The target is a chitin-binding type-4 domain-containing protein from Sordariomycetidae.

Target sequence: MYKQISAAVLFAAGVSAHGRVMSPTPRPLGDAMKSACGNQVWNMQSSDSNGNIQTMAQIGTSQSDFDATKCHMWQCRGYQFDDATDASIQSFTPGQTVPFVVDVAAPHTGVANVSVIDLAANSVIGEALMSWDSYASTETGIKPGDENFNITIPSNLPPTCAGKGGCALQWWWDARSIDQTYMSCVDFVVAGASGSGSSPAPDPTAVAPTSSVPANVAPAASAPTAAASDDSPACTKRKTRRAFRA

Starting minibinder: MKFEEKLKELKRLVKDPDEEMEKELEKFLKKLEEIMKEMKKKGKKNLYQSYQKLFDLYLETVQKFKNVFKKKSKDKKDFEKLKSILFEIFMEIR

Here is the predicted structure of the unmutated complex.
Amino acid sequence: MYKQISAAVLFAAGVSAHGRVMSPTPRPLGDAMKSACGNQVWNMQSSDSNGNIQTMAQIGTSQSDFDATKCHMWQCRGYQFDDATDASIQSFTPGQTVPFVVDVAAPHTGVANVSVIDLAANSVIGEALMSWDSYASTETGIKPGDENFNITIPSNLPPTCAGKGGCALQWWWDARSIDQTYMSCVDFVVAGASGSGSSPAPDPTAVAPTSSVPANVAPAASAPTAAASDDSPACTKRKTRRAFRA
Amino acid sequence: MKFEEKLKELKRLVKDPDEEMEKELEKFLKKLEEIMKEMKKKGKKNLYQSYQKLFDLYLETVQKFKNVFKKKSKDKKDFEKLKSILFEIFMEIR
Repeated sequence: MYKQISAAVLFAAGVSAHGRVMSPTPRPLGDAMKSACGNQVWNMQSSDSNGNIQTMAQIGTSQSDFDATKCHMWQCRGYQFDDATDASIQSFTPGQTVPFVVDVAAPHTGVANVSVIDLAANSVIGEALMSWDSYASTETGIKPGDENFNITIPSNLPPTCAGKGGCALQWWWDARSIDQTYMSCVDFVVAGASGSGSSPAPDPTAVAPTSSVPANVAPAASAPTAAASDDSPACTKRKTRRAFRA
Repeated sequence: MKFEEKLKELKRLVKDPDEEMEKELEKFLKKLEEIMKEMKKKGKKNLYQSYQKLFDLYLETVQKFKNVFKKKSKDKKDFEKLKSILFEIFMEIR
């Protein structure tokens, strides 16, 4: 009885925004997250995988098995890389266009972005790849571009992103109108770290599929406010500041 | 409740003959001030990192107070009130 009451009370159903990444496959919930964040936080996420981190924090900080030094809720909502699977870890190439599908269950005006996170440093690499000054607005409703958009993988990601567990793409939604924050992570490795020779021994021919990705169409297509990561590169590999992306 | 009123209530809740909890509150307030100065310097650009630091500070601070309240056998109701006020401070600054 008290477990159900706690969960139900915390979710005040009529005000919850709820959201998560559906595609590319996001990092799954698992036992490492349970170990770091505690059983009750894990149960809350298992029953409602779109839940906000403020509710998670209220649950977790009331439990003895919550470990604030391991449960970094502001990174991937406390989901742990040790729970990632081969199916959830994506392989991207520099300049690749990655379609995102996000489930936003209800409109609650806020801001959002998609960024590359250095998982060990718990910090954003460069600038956001895409950002919205107004996201899932209650005045306009959820726009198709809020739930379906493209991200371009920067061409200048550091070697950290070549190894599994180094970097993730994080969709982050701060529904400030209801004081709730949502996030989901897509784990990935980026191929083609020339001369790296460390994690992946790159096959120089296998990952050169379409370097003709057009610079002129840039991620600033039409939907949200484009990230300021200047395009640049035409289809050639130029070592310029424009290839040096946030 | 206004920020100054929240600070007064926090100080009341952490009153402690050996000043251990008062020292922990002072550490929290110092770190909070540092983050707020950083936020003012950055303006609205790149506030994500500052919000991250605030949330991490909240979680770590609550865990420290939870441990001290348990060690000193303090009233759980007072801990829950302290936790609630710390959360409100985080949400207001954010």

All structures and changes in binding described here are computational predictions, not laboratory measurements.

## Design 1

Changing the binder's phenylalanine 55 to tyrosine decreases predicted affinity. Phe55, on helix 3, rests against the target's Ile53, Ala57, Met73 and Trp74. Tyrosine keeps these contacts and hydrogen bonds to the Ile53 backbone, but binder Tyr48 and Gln63 lose their bonds to the target's backbone. This greasy patch probably accommodates a hydroxyl poorly.

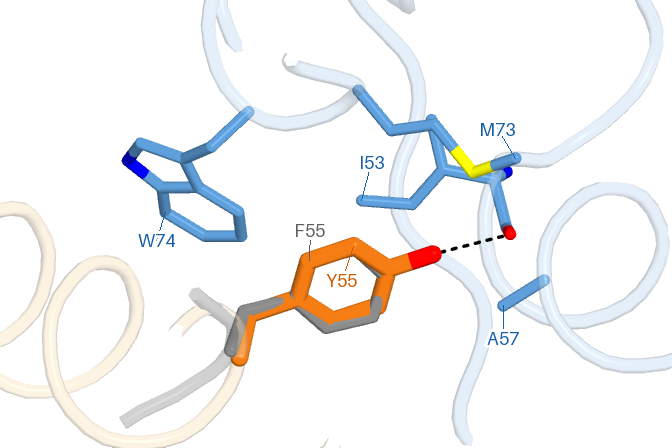
Phenylalanine 55 (old, gray) to tyrosine (new, orange), with target Ile53, Ala57, Met73 and Trp74 in blue. Each close-up shows one of several predicted models, with close polar atoms joined by dashes; a bond that most other predictions lack is treated as absent in the text.

## Design 2

With tyrosine 48 to phenylalanine and phenylalanine 87 to leucine, the design ranks about level, and the incumbent stays. Phe48 gives up hydrogen bonds to the target's Gln170 and Trp74 backbone but still lies against Trp74, Val124 and Trp172. Leu87, on helix 4, still covers target Gln54 and Gln58. Packing may be what matters most at both positions.

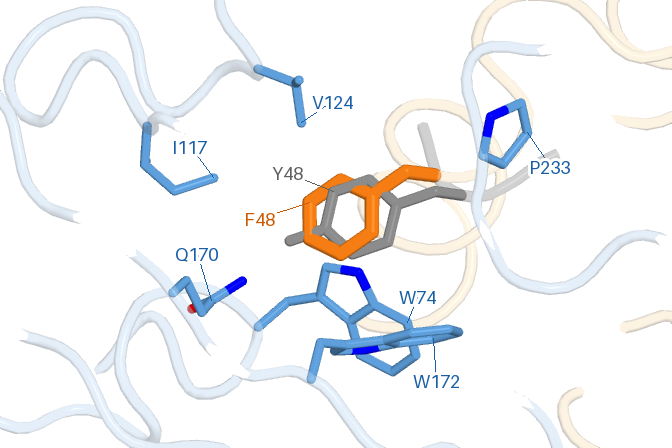
Tyrosine 48 to phenylalanine, near target Trp74, Val124, Gln170 and Trp172.

## Design 3

Glutamine 49 to serine and phenylalanine 55 to arginine together decrease predicted affinity sharply. The complex can no longer be modelled with confidence. Binder Gln49 only grazed target Ser123, so a charge in Phe55's hydrophobic site is the likelier cause, though neither edit is tested alone.

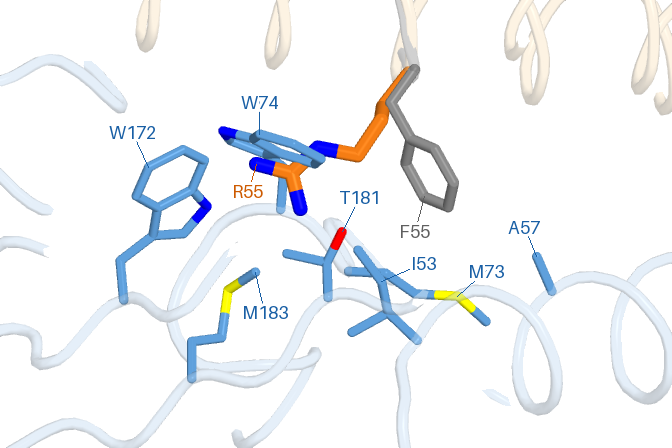
Phenylalanine 55 to arginine, overlaid on the earlier pose near target Ile53, Ala57, Met73 and Trp74.

## Design 4

Pairing phenylalanine 55 to tyrosine with lysine 83 to leucine ranks far lower. Binder Lys83 hydrogen bonded to the target's Thr61, Ser62 and Gln58 backbone, which leucine cannot do. The binder shifts, and its Tyr55 loses target Ala57 and Met73. The drop exceeds that for tyrosine alone, suggesting that the lysine is a useful anchor.

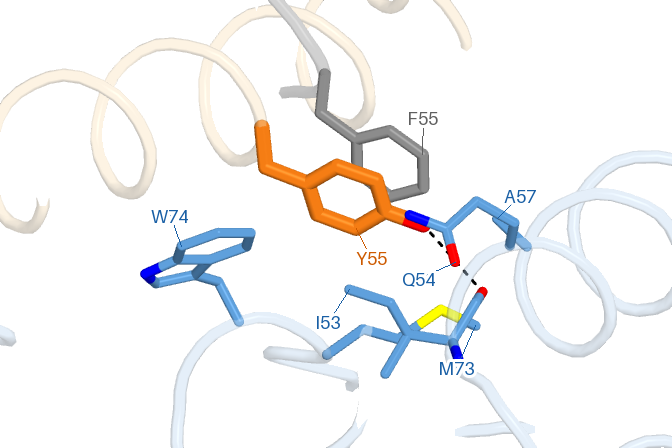
Phenylalanine 55 to tyrosine, beside target Ile53, Ala57, Met73 and Trp74.

## Design 5

Predicted affinity increases with lysine 81 to glutamate, and this design becomes the incumbent. Neither side chain at this helix 4 position makes lasting contact with the target. Binder Tyr51 gains packing against target Arg176, while binder Tyr48 loses its bond to the target's Trp74 backbone. These indirect changes do not clearly explain the gain.

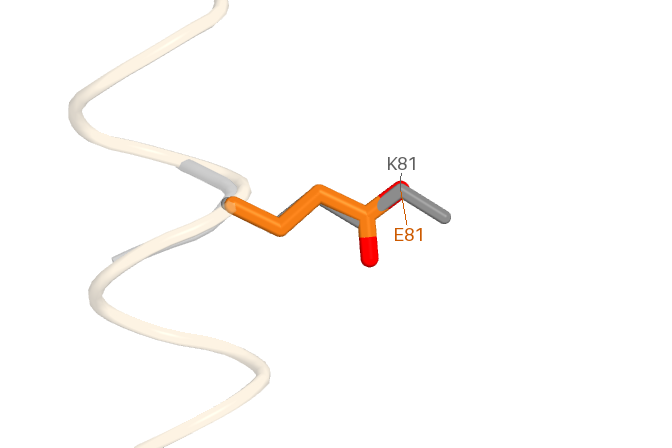
Lysine 81 to glutamate, with no target residue close enough to show.

## Design 6

The design carrying lysine 66 to serine ranks lower. Binder Lys66 reached from helix 3 to hydrogen bond with the backbone of target Gln63, whereas serine only brushes target Thr61. Lysine's length is probably needed to reach that loop.

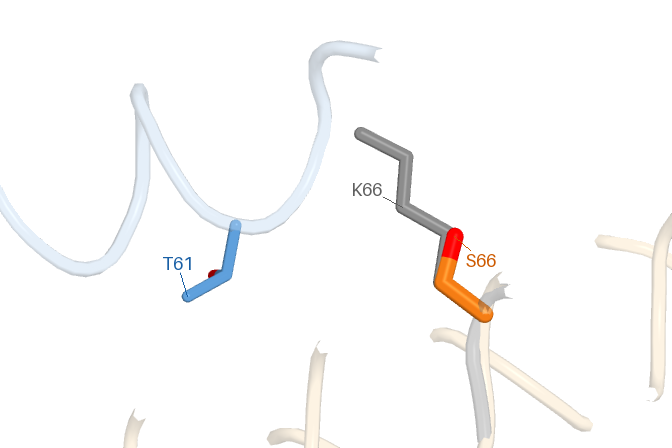
Lysine 66 to serine near target Thr61, with the old binder overlaid on the new pose.

## Design 7

Glutamine 49 to methionine plus glutamine 63 to phenylalanine decreases predicted affinity. Met49 picks up the target's Ser123 and Val124, and Phe63 sits against target Ala68 as glutamine did. However, the pose moves and binder Leu59 loses target Phe66. The added hydrophobic bulk may disturb the fit, though the two edits cannot be separated.

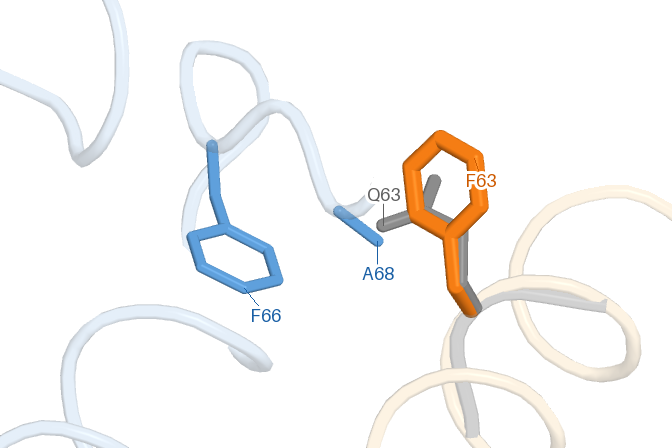
Glutamine 63 to phenylalanine near target Phe66 and Ala68, with the old binder overlaid on the new pose.

## Design 8

Predicted affinity decreases steeply with phenylalanine 55 to glutamate and leucine 59 to valine. In a shifted pose, Glu55 leaves the target's Ile53, Ala57 and Met73 and hydrogen bonds to His72 and Asn122. Val59 loses the leucine's contacts with target Phe66 and Met73. The new polar bonds apparently cannot replace the hydrophobic packing.

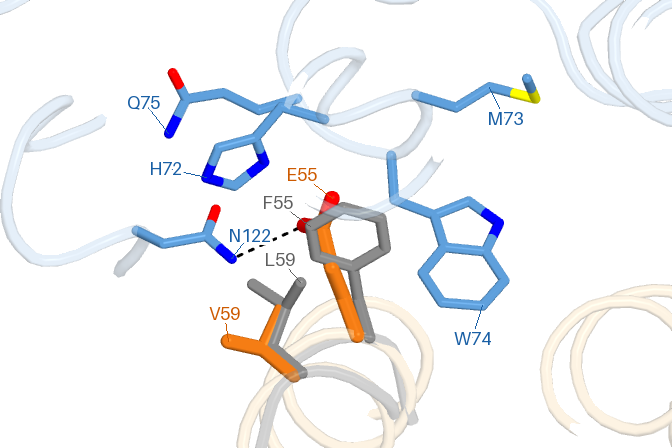
Phenylalanine 55 to glutamate and leucine 59 to valine near target His72, Met73, Trp74 and Asn122, with the old binder overlaid on the new pose.

## Design 9

On its own, leucine 59 to alanine ranks far lower. Alanine touches the target's Thr61 and Phe66 but no longer Met73. The binder repositions, and its Phe55 loses target Ile53. Leucine likely fills a space that keeps helix 3 seated.

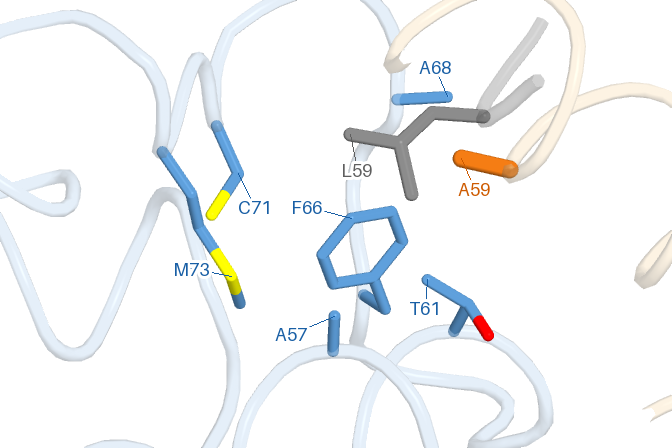
Leucine 59 to alanine, among target Thr61, Phe66 and Met73.

## Design 10

Combining valine 62 to glutamate with lysine 66 to histidine decreases predicted affinity. Glu62 adds a hydrogen bond to target Thr61, while His66 lies against target Ser62 without the lysine's bond to the Gln63 backbone. The pose changes, and binder Lys83 loses its bonds to target Thr61 and Ser62. Either edit could be upsetting this polar edge.

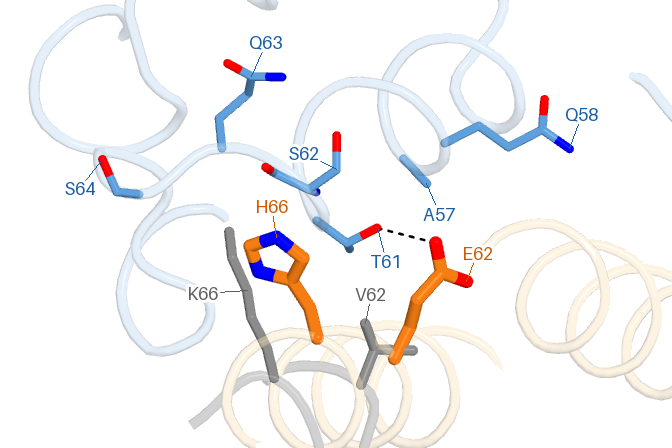
Valine 62 to glutamate and lysine 66 to histidine, beside target Thr61, Ser62 and Gln63.

## Design 11

Changing phenylalanine 79 to methionine ranks the design lower. Binder Phe79 only skims target Thr61, and methionine makes no consistent contact. So small a change at the interface explains little, although the ring might help support helix 4.

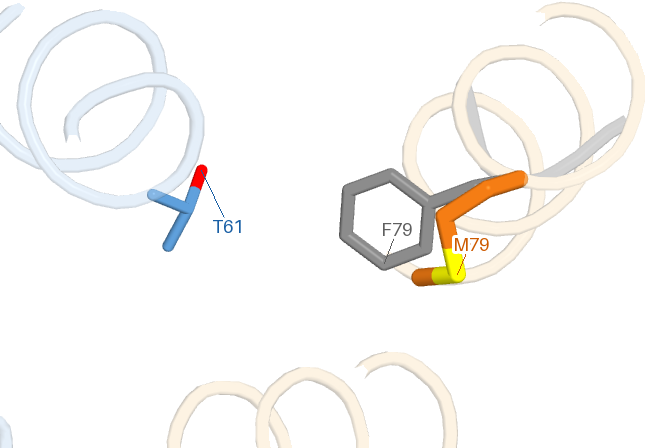
Phenylalanine 79 to methionine, near target Thr61.

## Design 12

Glutamine 52 to lysine brings a large decrease in predicted affinity. No reliable binding arrangement emerges. Binder Gln52 lay against target Trp74 and hydrogen bonded to both the backbone and side chain of Asn122. A neutral amide, able to donate and accept hydrogen bonds, probably suits this spot better than a longer, charged group.

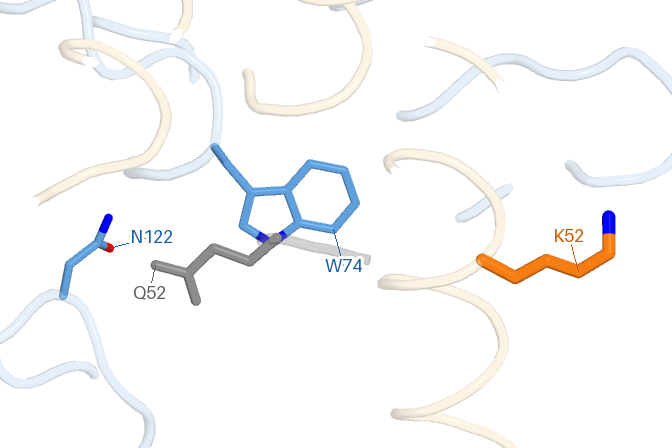
Glutamine 52 to lysine, overlaid on the earlier pose near target Trp74 and Asn122.

## Design 13

Leucine 59 to threonine with phenylalanine 87 to methionine ranks far lower. As the binder shifts, Thr59 trades target Met73 for Thr61, and Met87 keeps target Gln54 but loses Gln58. Both edits may contribute, but the result resembles that for alanine at 59, again suggesting that a short side chain is inadequate there.

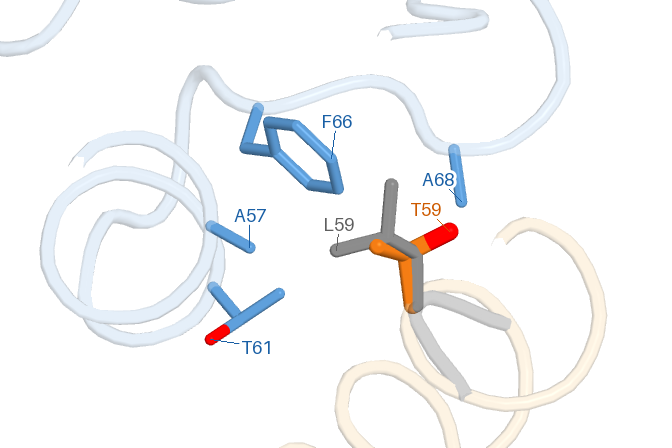
Leucine 59 to threonine near target Thr61 and Phe66, with the old binder overlaid on the new pose.

## Design 14

Predicted affinity decreases for glutamine 52 to methionine with lysine 83 to glutamate. Met52 spreads over the target's Trp74, Ile117, Asn122 and Ser123 but forms no hydrogen bonds. Glu83 bonds to target Thr61 but not Ser62. The pose moves, and binder Phe87 and Met91 lose target Gln58 and Gln54, respectively. The extra packing at 52 seems insufficient to offset these losses.

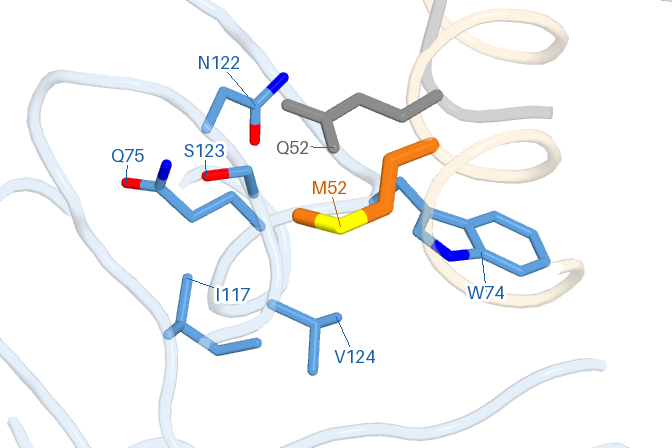
Glutamine 52 to methionine, among target Trp74, Ile117, Asn122 and Ser123.

## Design 15

Lysine 45 to alanine together with leucine 47 to tyrosine increases predicted affinity, making this the new incumbent. Position 45 stays clear of the target. Leu47 also made no lasting contact, but Tyr47 lies against the target's Val111, Trp172 and Arg176 and hydrogen bonds to Asp174 and Arg176. Binder Tyr51 gains bonds to target Gln54 and Thr181, while binder Arg94 loses its salt bridge to target Asp174.

A ring tipped with a hydroxyl suits this mix of hydrophobic and charged groups. Tyr47 is therefore the likelier source of the gain, though it is never tested alone.

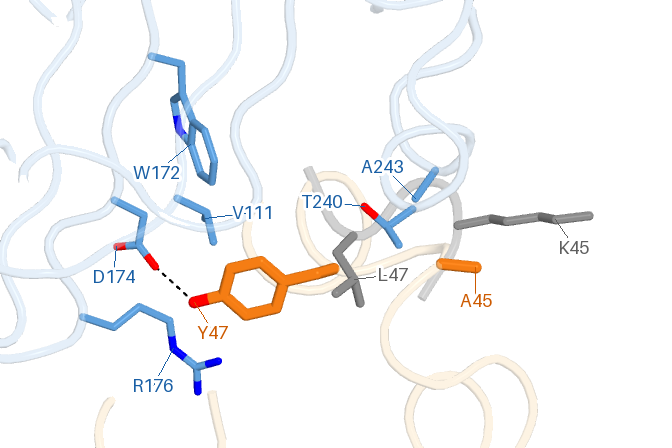
Leucine 47 to tyrosine and lysine 45 to alanine, with target Val111, Trp172, Asp174 and Arg176.

## Design 16

With leucine 32 to alanine and valine 62 to leucine, the design ranks far lower. Position 32, on helix 2, is off the interface, and Leu62 touches target Thr61 as valine did. Yet binder Tyr47 loses its packing against target Trp172 and its bonds to Asp174 and Arg176. Weaker packing within the binder or crowding at 62 could be responsible.

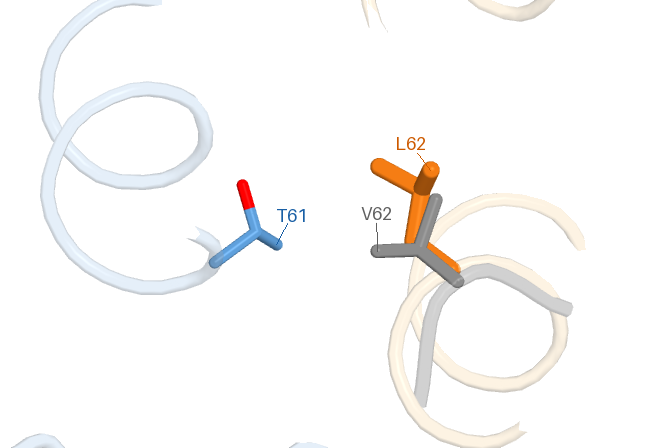
Valine 62 to leucine, beside target Thr61.

## Design 17

Leucine 59 to lysine decreases predicted affinity sharply. The prediction no longer places the binder with confidence. Leu59 rested on target Met73, and lysine has the reach but carries a charge, suggesting that this site needs hydrophobic character as well as size.

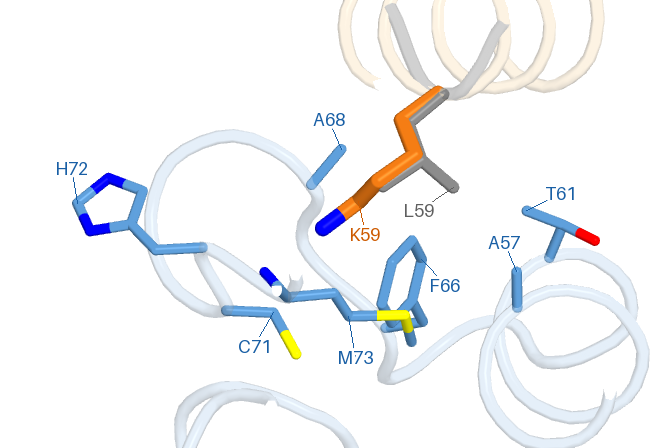
Leucine 59 to lysine, overlaid on the earlier pose near target Phe66 and Met73.

## Design 18

Predicted affinity is essentially unchanged by glutamine 63 to glutamate, so the incumbent stays. Glu63 loses the hydrogen bond to the target's Ala68 backbone but lies against Ala68 and Phe66. That bond appears dispensable when the side chain keeps a similar shape.

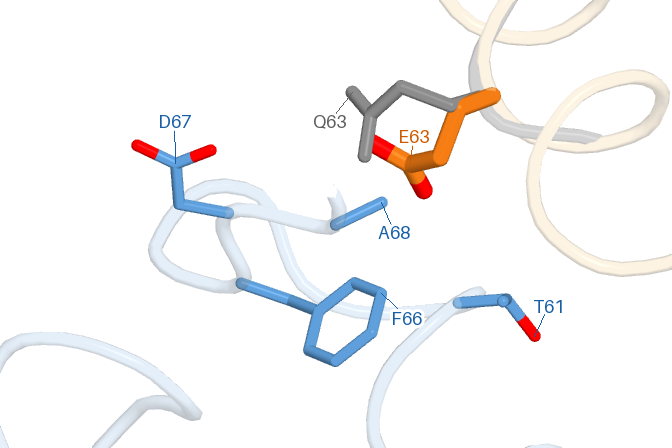
Glutamine 63 to glutamate, near target Phe66 and Ala68.

## What the predictions favor

Design 15 is the best overall and ranks far higher than the start, with a confidently predicted interface. It carries lysine 81 to glutamate, lysine 45 to alanine and leucine 47 to tyrosine.

Final sequence: MKFEEKLKELKRLVKDPDEEMEKELEKFLKKLEEIMKEMKKKGKANYYQSYQKLFDLYLETVQKFKNVFKKKSKDKKDFEELKSILFEIFMEIR

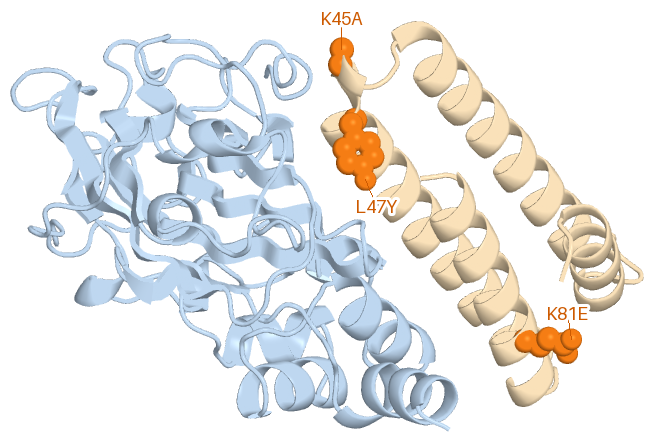
The final complex, with the target pale blue, the binder pale orange and side chains that differ from the start as orange spheres.

The predictions favor a hydrophobic center on binder helix 3, with Phe55 against the target's Ile53, Ala57, Met73 and Trp74, and Leu59 against Met73. Beside it, binder rings at 48 and 51 cover target Trp74 and Trp172, and the hydroxyl at 48 seems optional. Tyrosine at 47 extends this surface to target Val111, Asp174 and Arg176.

Around the center, the favored side chains are polar: binder Gln52 for target Asn122, binder Lys66 for the target's Gln63 backbone, and binder Lys83 for target Gln58, Thr61 and Ser62. On helix 4, binder Phe87 and Met91 cover target Gln54, and leucine appears tolerable at 87.

In the binder, the predictions argue against a hydroxyl or charge at 55, a shorter or charged residue at 59, lysine at 52, and replacing the lysines at 66 and 83. They also favor keeping Phe79 and, less certainly, Leu32 and Val62. New contacts seldom help predicted affinity when they come with a shift in the binder's pose.